Client: What chemical problem does this site on the HTH arsR-type domain-containing protein from Candidatus Peregrinibacteria pose?

Consultant: A binder must cover greasy helical surfaces while accommodating the charges and exposed loop backbone around them. All structures and outcomes here are computed, not measured.

Client: The target is: MLKELFTSNTRIKLLTVFLMNPGEEYFIRELTRLLDEQINSVRRELNNLHKMGLLKAREKNRKKYYHANEGFVIYEELKSIISKAQASSETLVKDLKKMGDIKLLLLSGQFIGKPESDIDLLIVGDIDRTKFMDYIKEEVATAKPVRFTIMPISDYQYRLSIHDKFLIDLINSPESQVPIKTI

The starting 63-residue minibinder is: DDDDDEEIEENYADAIKILKILSPNEEEFKKKEEFLKELKKEMKGKKGGRFLIIQLLNVLISL

The two are predicted to dock like this:
């Protein structure tokens, strides 16, 4: 039910829909359902993307439809990065799942463009720490060393029970990206 | 992998083009440009640049 709530970035969701489905048209209510976002957030971002020139709009049967402007000056570059980011996210999830049983994977900090945050990556579950540390060192490049926390589900549950502020703020932040959540 | 280094350069070039168009002013461009330069430097000699793209995307859409 909360599949897109934890990524919570309406702009990235809209960019993904339009750039991965060129030629498709959408009206605002369709997008709010598709993205599971509030209508005011979708409206604001549609207006921003239209004003920027990335989207074109036209009226059809008294509804305003949006579609990607394939003539936008950086259309190809932006489409290329979005496409590669989707593939990279899928690869990350696949690779980490090979290392053990992950109940929660949360991306923050450097992975969401906020390097000043205290943490980049939270894993709740039972994974091979040696494989993970080798993977981060060899396969993941960041401007600063990746700041991560790995905890078993029992520790996660305990910290929730005592209202650990660091953990609560992290998992409730709308900016956190959560590609894995089975808890 | 030799192809990874070439892809890194292509992604960096694309990100700079996007950033130049999307940045509201020179100050914001320079700030994010410096971050992207450091990220590219950290990618040199590494086998996998997969997470560079996620970081680039998040930097670009934070504008």
């Amino acid at each position: 039910m909360l599949k897109e709530l934890f990524t919570s970035n309406t702009r990235i969701k809209l960019l993904t829909v339009f750039l991965m489905n060129p030629g498709e048209e959408y009206f605002i209510r369709e997008l709010t359902r598709l993205l599971d976002e509030q209508i005011n957030s979708v409206r604001r971002e549609l207006n921003n993307l239209h004003k920027m020139g990335l989207l074109k709009a036209r009226e059809k049967n008294r509804k305003k439809y949006y579609h990607a402007n394939e003539g936008f000056v950086i259309y190809e570059e932006l489409k290329s990065i979005i496409s590669k980011a989707q593939a990279s996210s899928e690869t990350l999830v696949k690779d980490l799942k090979k290392m053990g049983d992950i109940k929660l994977l949360l991306l923050s900090g450097q992975f969401i463009g906020k390097p000043e945050s205290d943490i980049d990556l939270l894993i709740v579950g039972d994974i091979d720490r040696t494989k993970f540390m080798d993977y981060i060192k060899e396969e993941v490049a960041t401007a600063k060393p990746v700041r991560f926390t790995i905890m078993p589900i029992s520790d996660y549950q305990y910290r929730l029970s005592i209202h650990d502020k660091f953990l609560i703020d992290l998992i409730n932040s709308p900016e956190s990206q959560v590609p894995i959540k089975t808890i | 992998d030799d192809d990874d280094d070439e892809e890194i350069e292509e992604n960096y070039a694309d990100a700079i083009k996007i950033l130049k168009i999307l940045s509201p002013n020179e100050e914001e461009f320079k700030k994010k440009e410096e971050f992207l330069k450091e990220l590219k430097k950290e990618m040199k000699g590494k086998k996998g640049g997969r997470f560079l793209i996620i970081q680039l995307l998040n930097v670009l859409i934070s504008l």

Are tryptophan in place of binder Phe35 and methionine in place of Phe51 a gain or a loss?

Consultant: A predicted wash, so the start remains the running best. In helix 2, tryptophan keeps target Pro115 and adds Gln110. In helix 3, methionine keeps target Leu92, Phe111 and Val140 but loses Tyr135. That hydrophobic patch may accept several shapes.

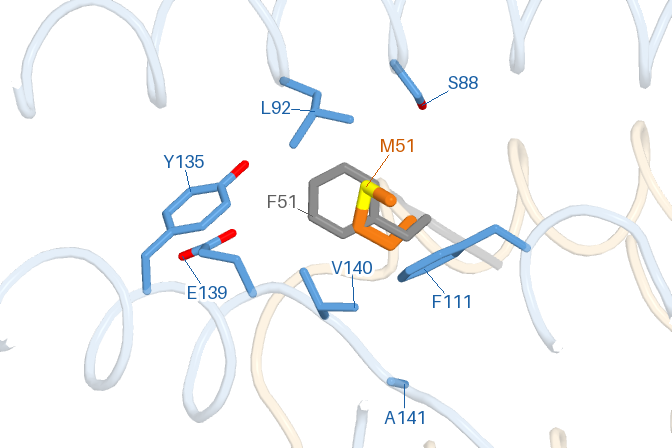
Methionine (orange) in place of binder Phe51 (gray), with target Leu92, Tyr135 and Val140 (blue). Each close-up shows one of several predicted models, with close polar atoms joined by dashes; the text goes by what most predictions agree on, which may be fewer bonds.

Client: Should I worry about alanine in place of Asp14 and histidine in place of Asn58?

Consultant: No, predicted binding improves, making this the running best. Alanine removes a helix 1 negative charge beside target Glu77, probably easing repulsion. In helix 3, histidine keeps the hydrogen bond to target Gln177, loses one to Phe111's backbone and gains contact with Ile12. Either change could be responsible.

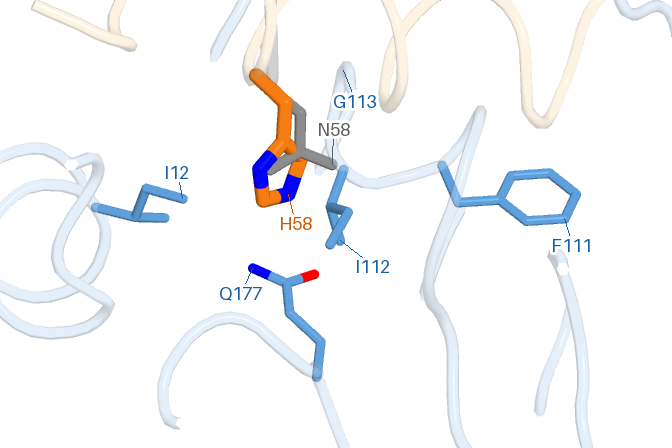
Histidine in place of binder Asn58, with target Ile12, Phe111 and Gln177.

Client: True or false: arginine in place of Ile53 and alanine in place of Leu60 change binding very little.

Consultant: False; modelled binding deteriorates. Arginine gains a hydrogen bond to target Ser88 but gives up isoleucine's packing against Ile81 and Ala85, perhaps a poor trade. Position 60, also in helix 3, has no lasting target contact either way.

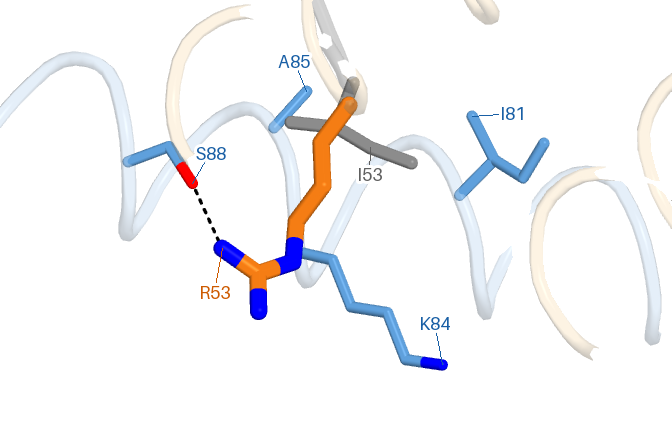
Arginine in place of binder Ile53, with target Ile81, Ala85 and Ser88.

Client: Would you call tryptophan in place of Glu42, with isoleucine in place of His58, a gain or a loss?

Consultant: A large predicted loss. Tryptophan rests on target Ala143, which glutamate only grazes. Isoleucine keeps target Ile12 and adds Ala85, but leaves Phe111 and Ile112 and cannot hydrogen-bond to Gln177. I suspect that matters more, though neither change is isolated.

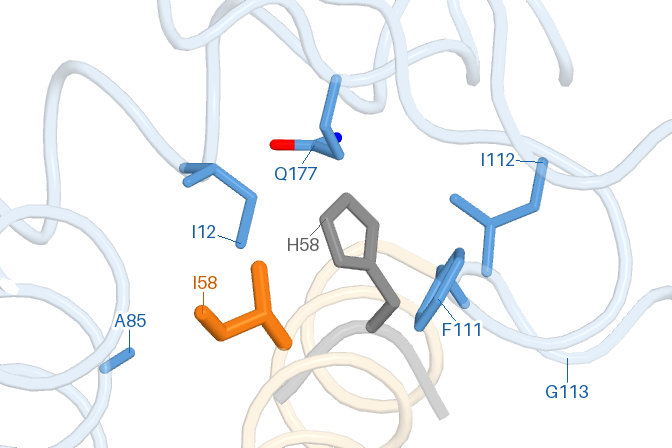
Isoleucine in place of binder His58, with target Ile12, Ala85 and Gln177.

Client: Should proline in place of Gly48 and histidine in place of Phe51 concern me?

Consultant: Yes, binding is predicted to worsen greatly, with no reliable placement to read new contacts from. Proline might strain the binder's loop, while histidine may be too polar for phenylalanine's place against target Leu92, Tyr135 and Val140.

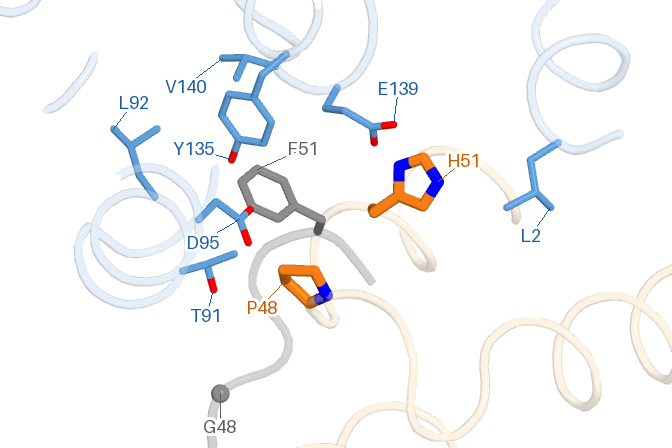
Histidine and proline in place of binder Phe51 and Gly48, with target Leu92 and Val140.

Client: True or false: proline in place of Phe29 and asparagine in place of His58 make little difference.

Consultant: False; computed binding falls sharply. Asparagine keeps the bond to target Gln177 and regains Phe111's backbone, but loses packing on Ile12 and Phe111. Position 29 holds no target residue steadily, so any harm from proline probably comes from disrupting helix 2.

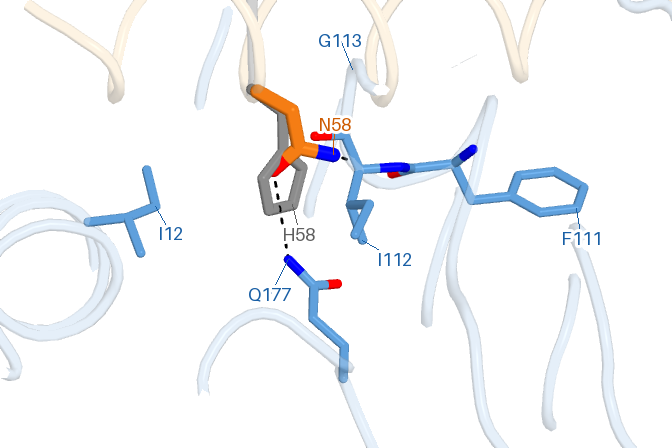
Asparagine in place of binder His58, with target Ile12, Phe111 and Gln177.

Client: Is the variant with isoleucine in place of Ala14 and phenylalanine in place of Leu63 a gain or a loss?

Consultant: A predicted gain, and the new running best. Isoleucine reaches target Ile81 as well as Glu77, without aspartate's charge. At the binder's tail, leucine only brushes the target, whereas Phe63 lies against target Arg11 and Met52 and bonds to Arg11 through its own backbone. Both plausibly bury more surface.

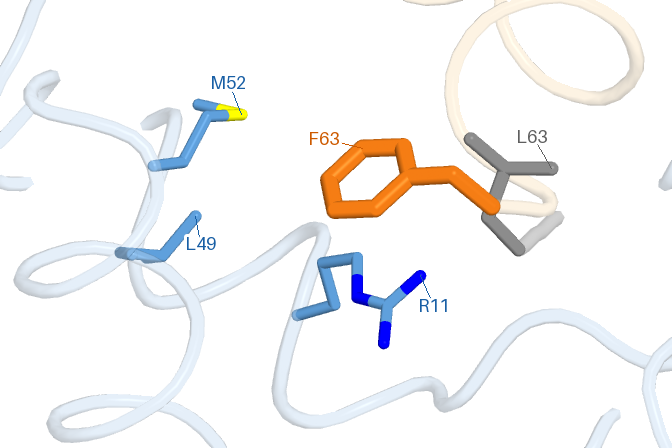
Phenylalanine in place of binder Leu63, with target Arg11 and Met52.

Client: Need I worry about lysine in place of Glu33 and leucine in place of Ile61?

Consultant: No, predicted binding stays about level, and neither is kept. Position 33 makes no sustained target contact. At the end of helix 3, leucine retains target Leu15 and its backbone bond to Arg11, exchanging Ile12 for Thr7 in a seemingly even swap.

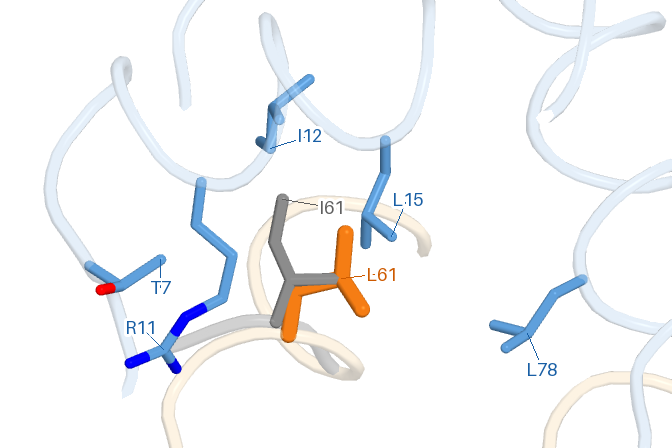
Leucine in place of binder Ile61, with target Thr7, Arg11 and Leu15.

Client: True or false: tyrosines in place of Phe35 and Phe51 change binding very little.

Consultant: True, as modelled, so the running best stands. Tyr35 skims target Pro115, where phenylalanine has no steady hold. Tyr51 keeps target Ser88, Leu92 and Val140 and adds a hydrogen bond to Tyr135, which may merely repay the cost of taking its hydroxyl out of water.

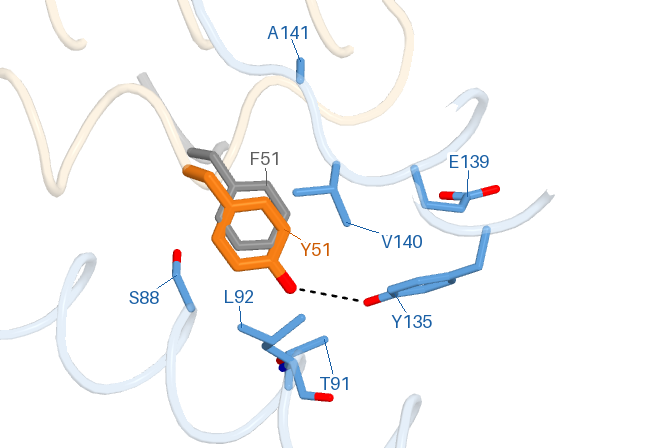
Tyrosine in place of binder Phe51, with target Leu92, Tyr135 and Val140.

Client: Gain or loss for phenylalanine in place of Leu52 and threonine in place of Ile53?

Consultant: A computed gain, and both carry forward. Threonine loses target Ile81 but stays against Lys84 and Ala85, adding a hydrogen bond to Ala85's backbone. A small polar group may fit well there. Neither residue at 52 touches the target consistently, though an indirect contribution is possible.

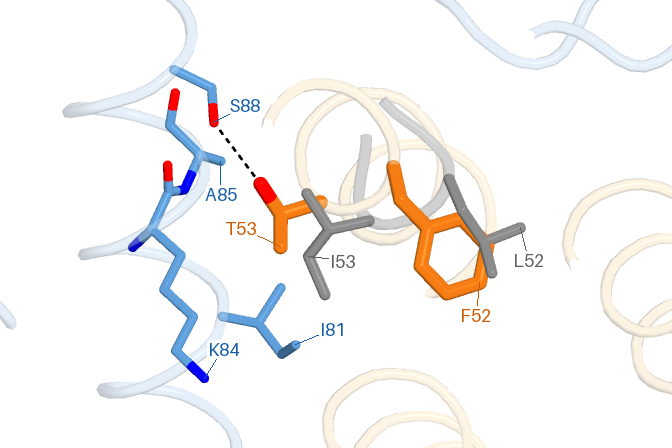
Threonine and phenylalanine in place of binder Ile53 and Leu52, with target Lys84 and Ala85.

Client: Are phenylalanine in place of Glu42 and lysine in place of Gly48 cause for worry?

Consultant: Yes, binding is expected to be much worse. Phenylalanine meets target Ala143 as glutamate does, and lysine leans on Glu139, which glycine scarcely reaches. These contacts don't explain the drop; perhaps the binder's loop needs glycine's backbone freedom.

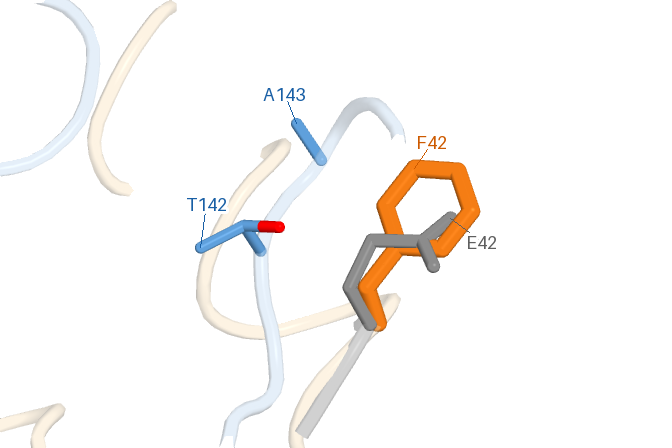
Phenylalanine in place of binder Glu42, with target Thr142 and Ala143.

Client: True or false: isoleucine in place of Thr53 and glutamate in place of Gln55 leave binding much the same.

Consultant: False; predicted binding weakens. Isoleucine recovers target Ile81, but helix 3 loses hydrogen bonds to the backbones of target Ala85 and Ala141. Glutamine's amide can donate such a bond, while charged glutamate cannot.

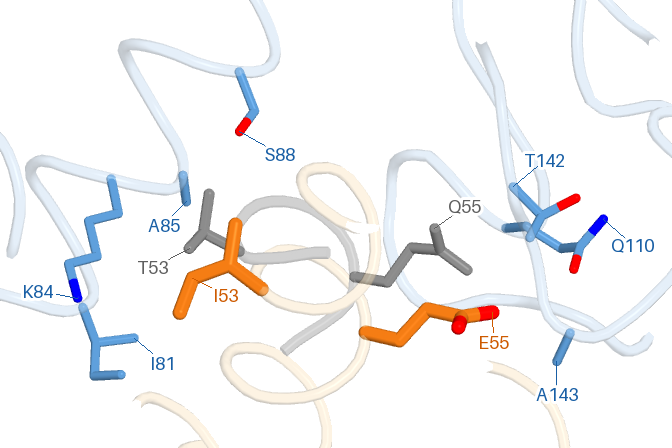
Isoleucine and glutamate in place of binder Thr53 and Gln55, with target Ala85 and Gln110.

Client: Do tyrosine in place of Lys17 and methionine in place of Gln55 bring a gain or a loss?

Consultant: A modelled loss. In helix 1, tyrosine adds target Ile74 but forfeits the salt bridge to Glu77. Methionine nestles against target Gln110, Phe111 and Thr142 without the bond to Ala141. Extra packing apparently fails to replace those polar partnerships.

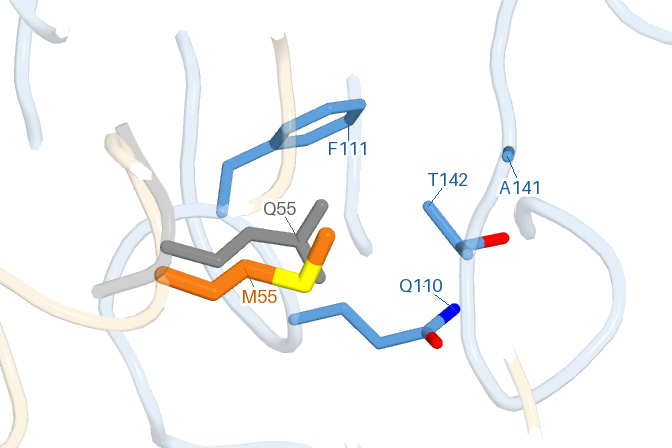
Methionine in place of binder Gln55, with target Gln110, Phe111 and Ala141.

Client: Should I be uneasy about tyrosine in place of Phe35 and leucine in place of Ile61?

Consultant: No, binding is predicted to improve, giving a new running best. Tyrosine keeps target Pro115, while leucine keeps target Leu15 and its backbone bond to Arg11 but loses Ile12. The contacts offer no clear reason. Each change also appears in an earlier neutral variant, so context may matter.

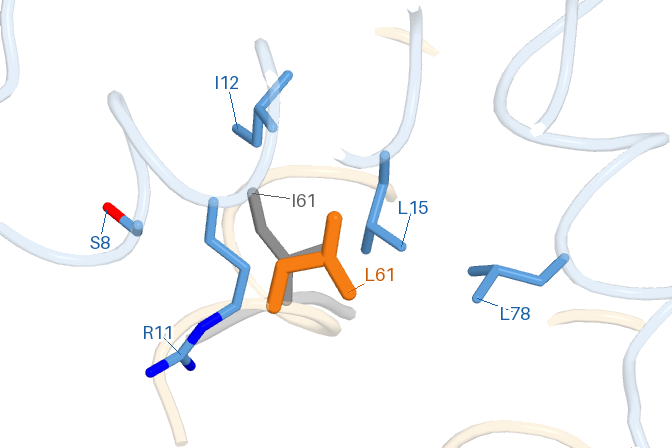
Leucine in place of binder Ile61, with target Arg11, Ile12 and Leu15.

Client: True or false: leucine in place of Gln55 and glutamate in place of Ser62 hardly affect binding.

Consultant: False; computed binding declines. Leucine touches target Gln110 but cannot bond to Ala141's backbone, the likelier cost. In the tail, position 62 only shifts a glancing contact from target Arg11 to Ile112.

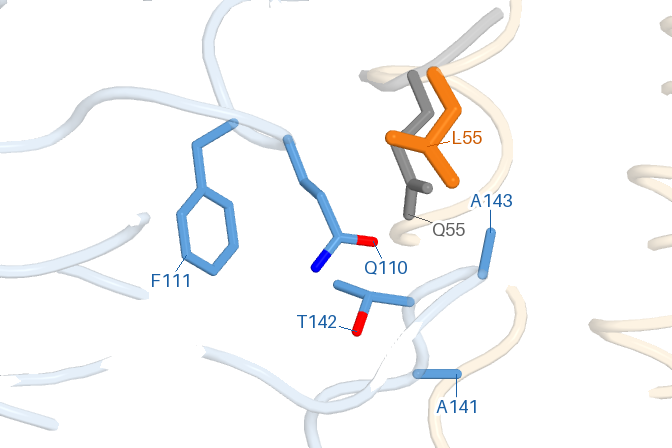
Leucine in place of binder Gln55, with target Gln110 and Ala141.

Client: Which design is best overall?

Consultant: The one carrying Ile14, Tyr35, Phe52, Thr53, His58, Leu61 and Phe63. Its interface is confidently modelled, and its predicted binding is far better than the start's: DDDDDEEIEENYAIAIKILKILSPNEEEFKKKEEYLKELKKEMKGKKGGRFFTIQLLHVLLSF

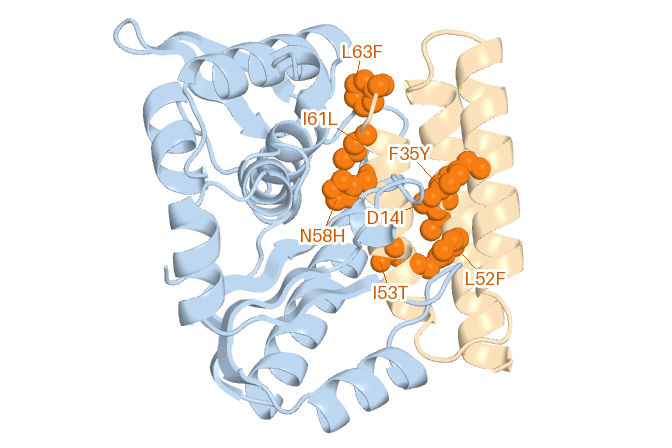
The final complex, with the target pale blue, the binder pale orange and changed side chains as orange spheres.

Client: What does this target want from a binder?

Consultant: The predictions favor hydrophobic packing edged with specific polar bonds. Binder Ile18, Ile21 and Leu57 together cover target Ile74, Leu78, Ile81 and Ile82. Beside target Glu77, the favored pairing is uncharged isoleucine at 14 with lysine at 17. Position 51 suits a large, mostly nonpolar side chain against target Leu92 and Val140, while aliphatic 61 and aromatic 63 cover target Leu15 and Met52, respectively.

For hydrogen bonds, the predictions favor threonine at 53 and glutamine at 55, reaching the backbones of target Ala85 and Ala141, and histidine at 58, reaching target Gln177. They argue against replacing binder Gln55 or Gly48, and against aromatics at 42, arginine at 53, isoleucine at 58 or proline within helix 2. Since every variant pairs two changes, each single-position preference remains an inference.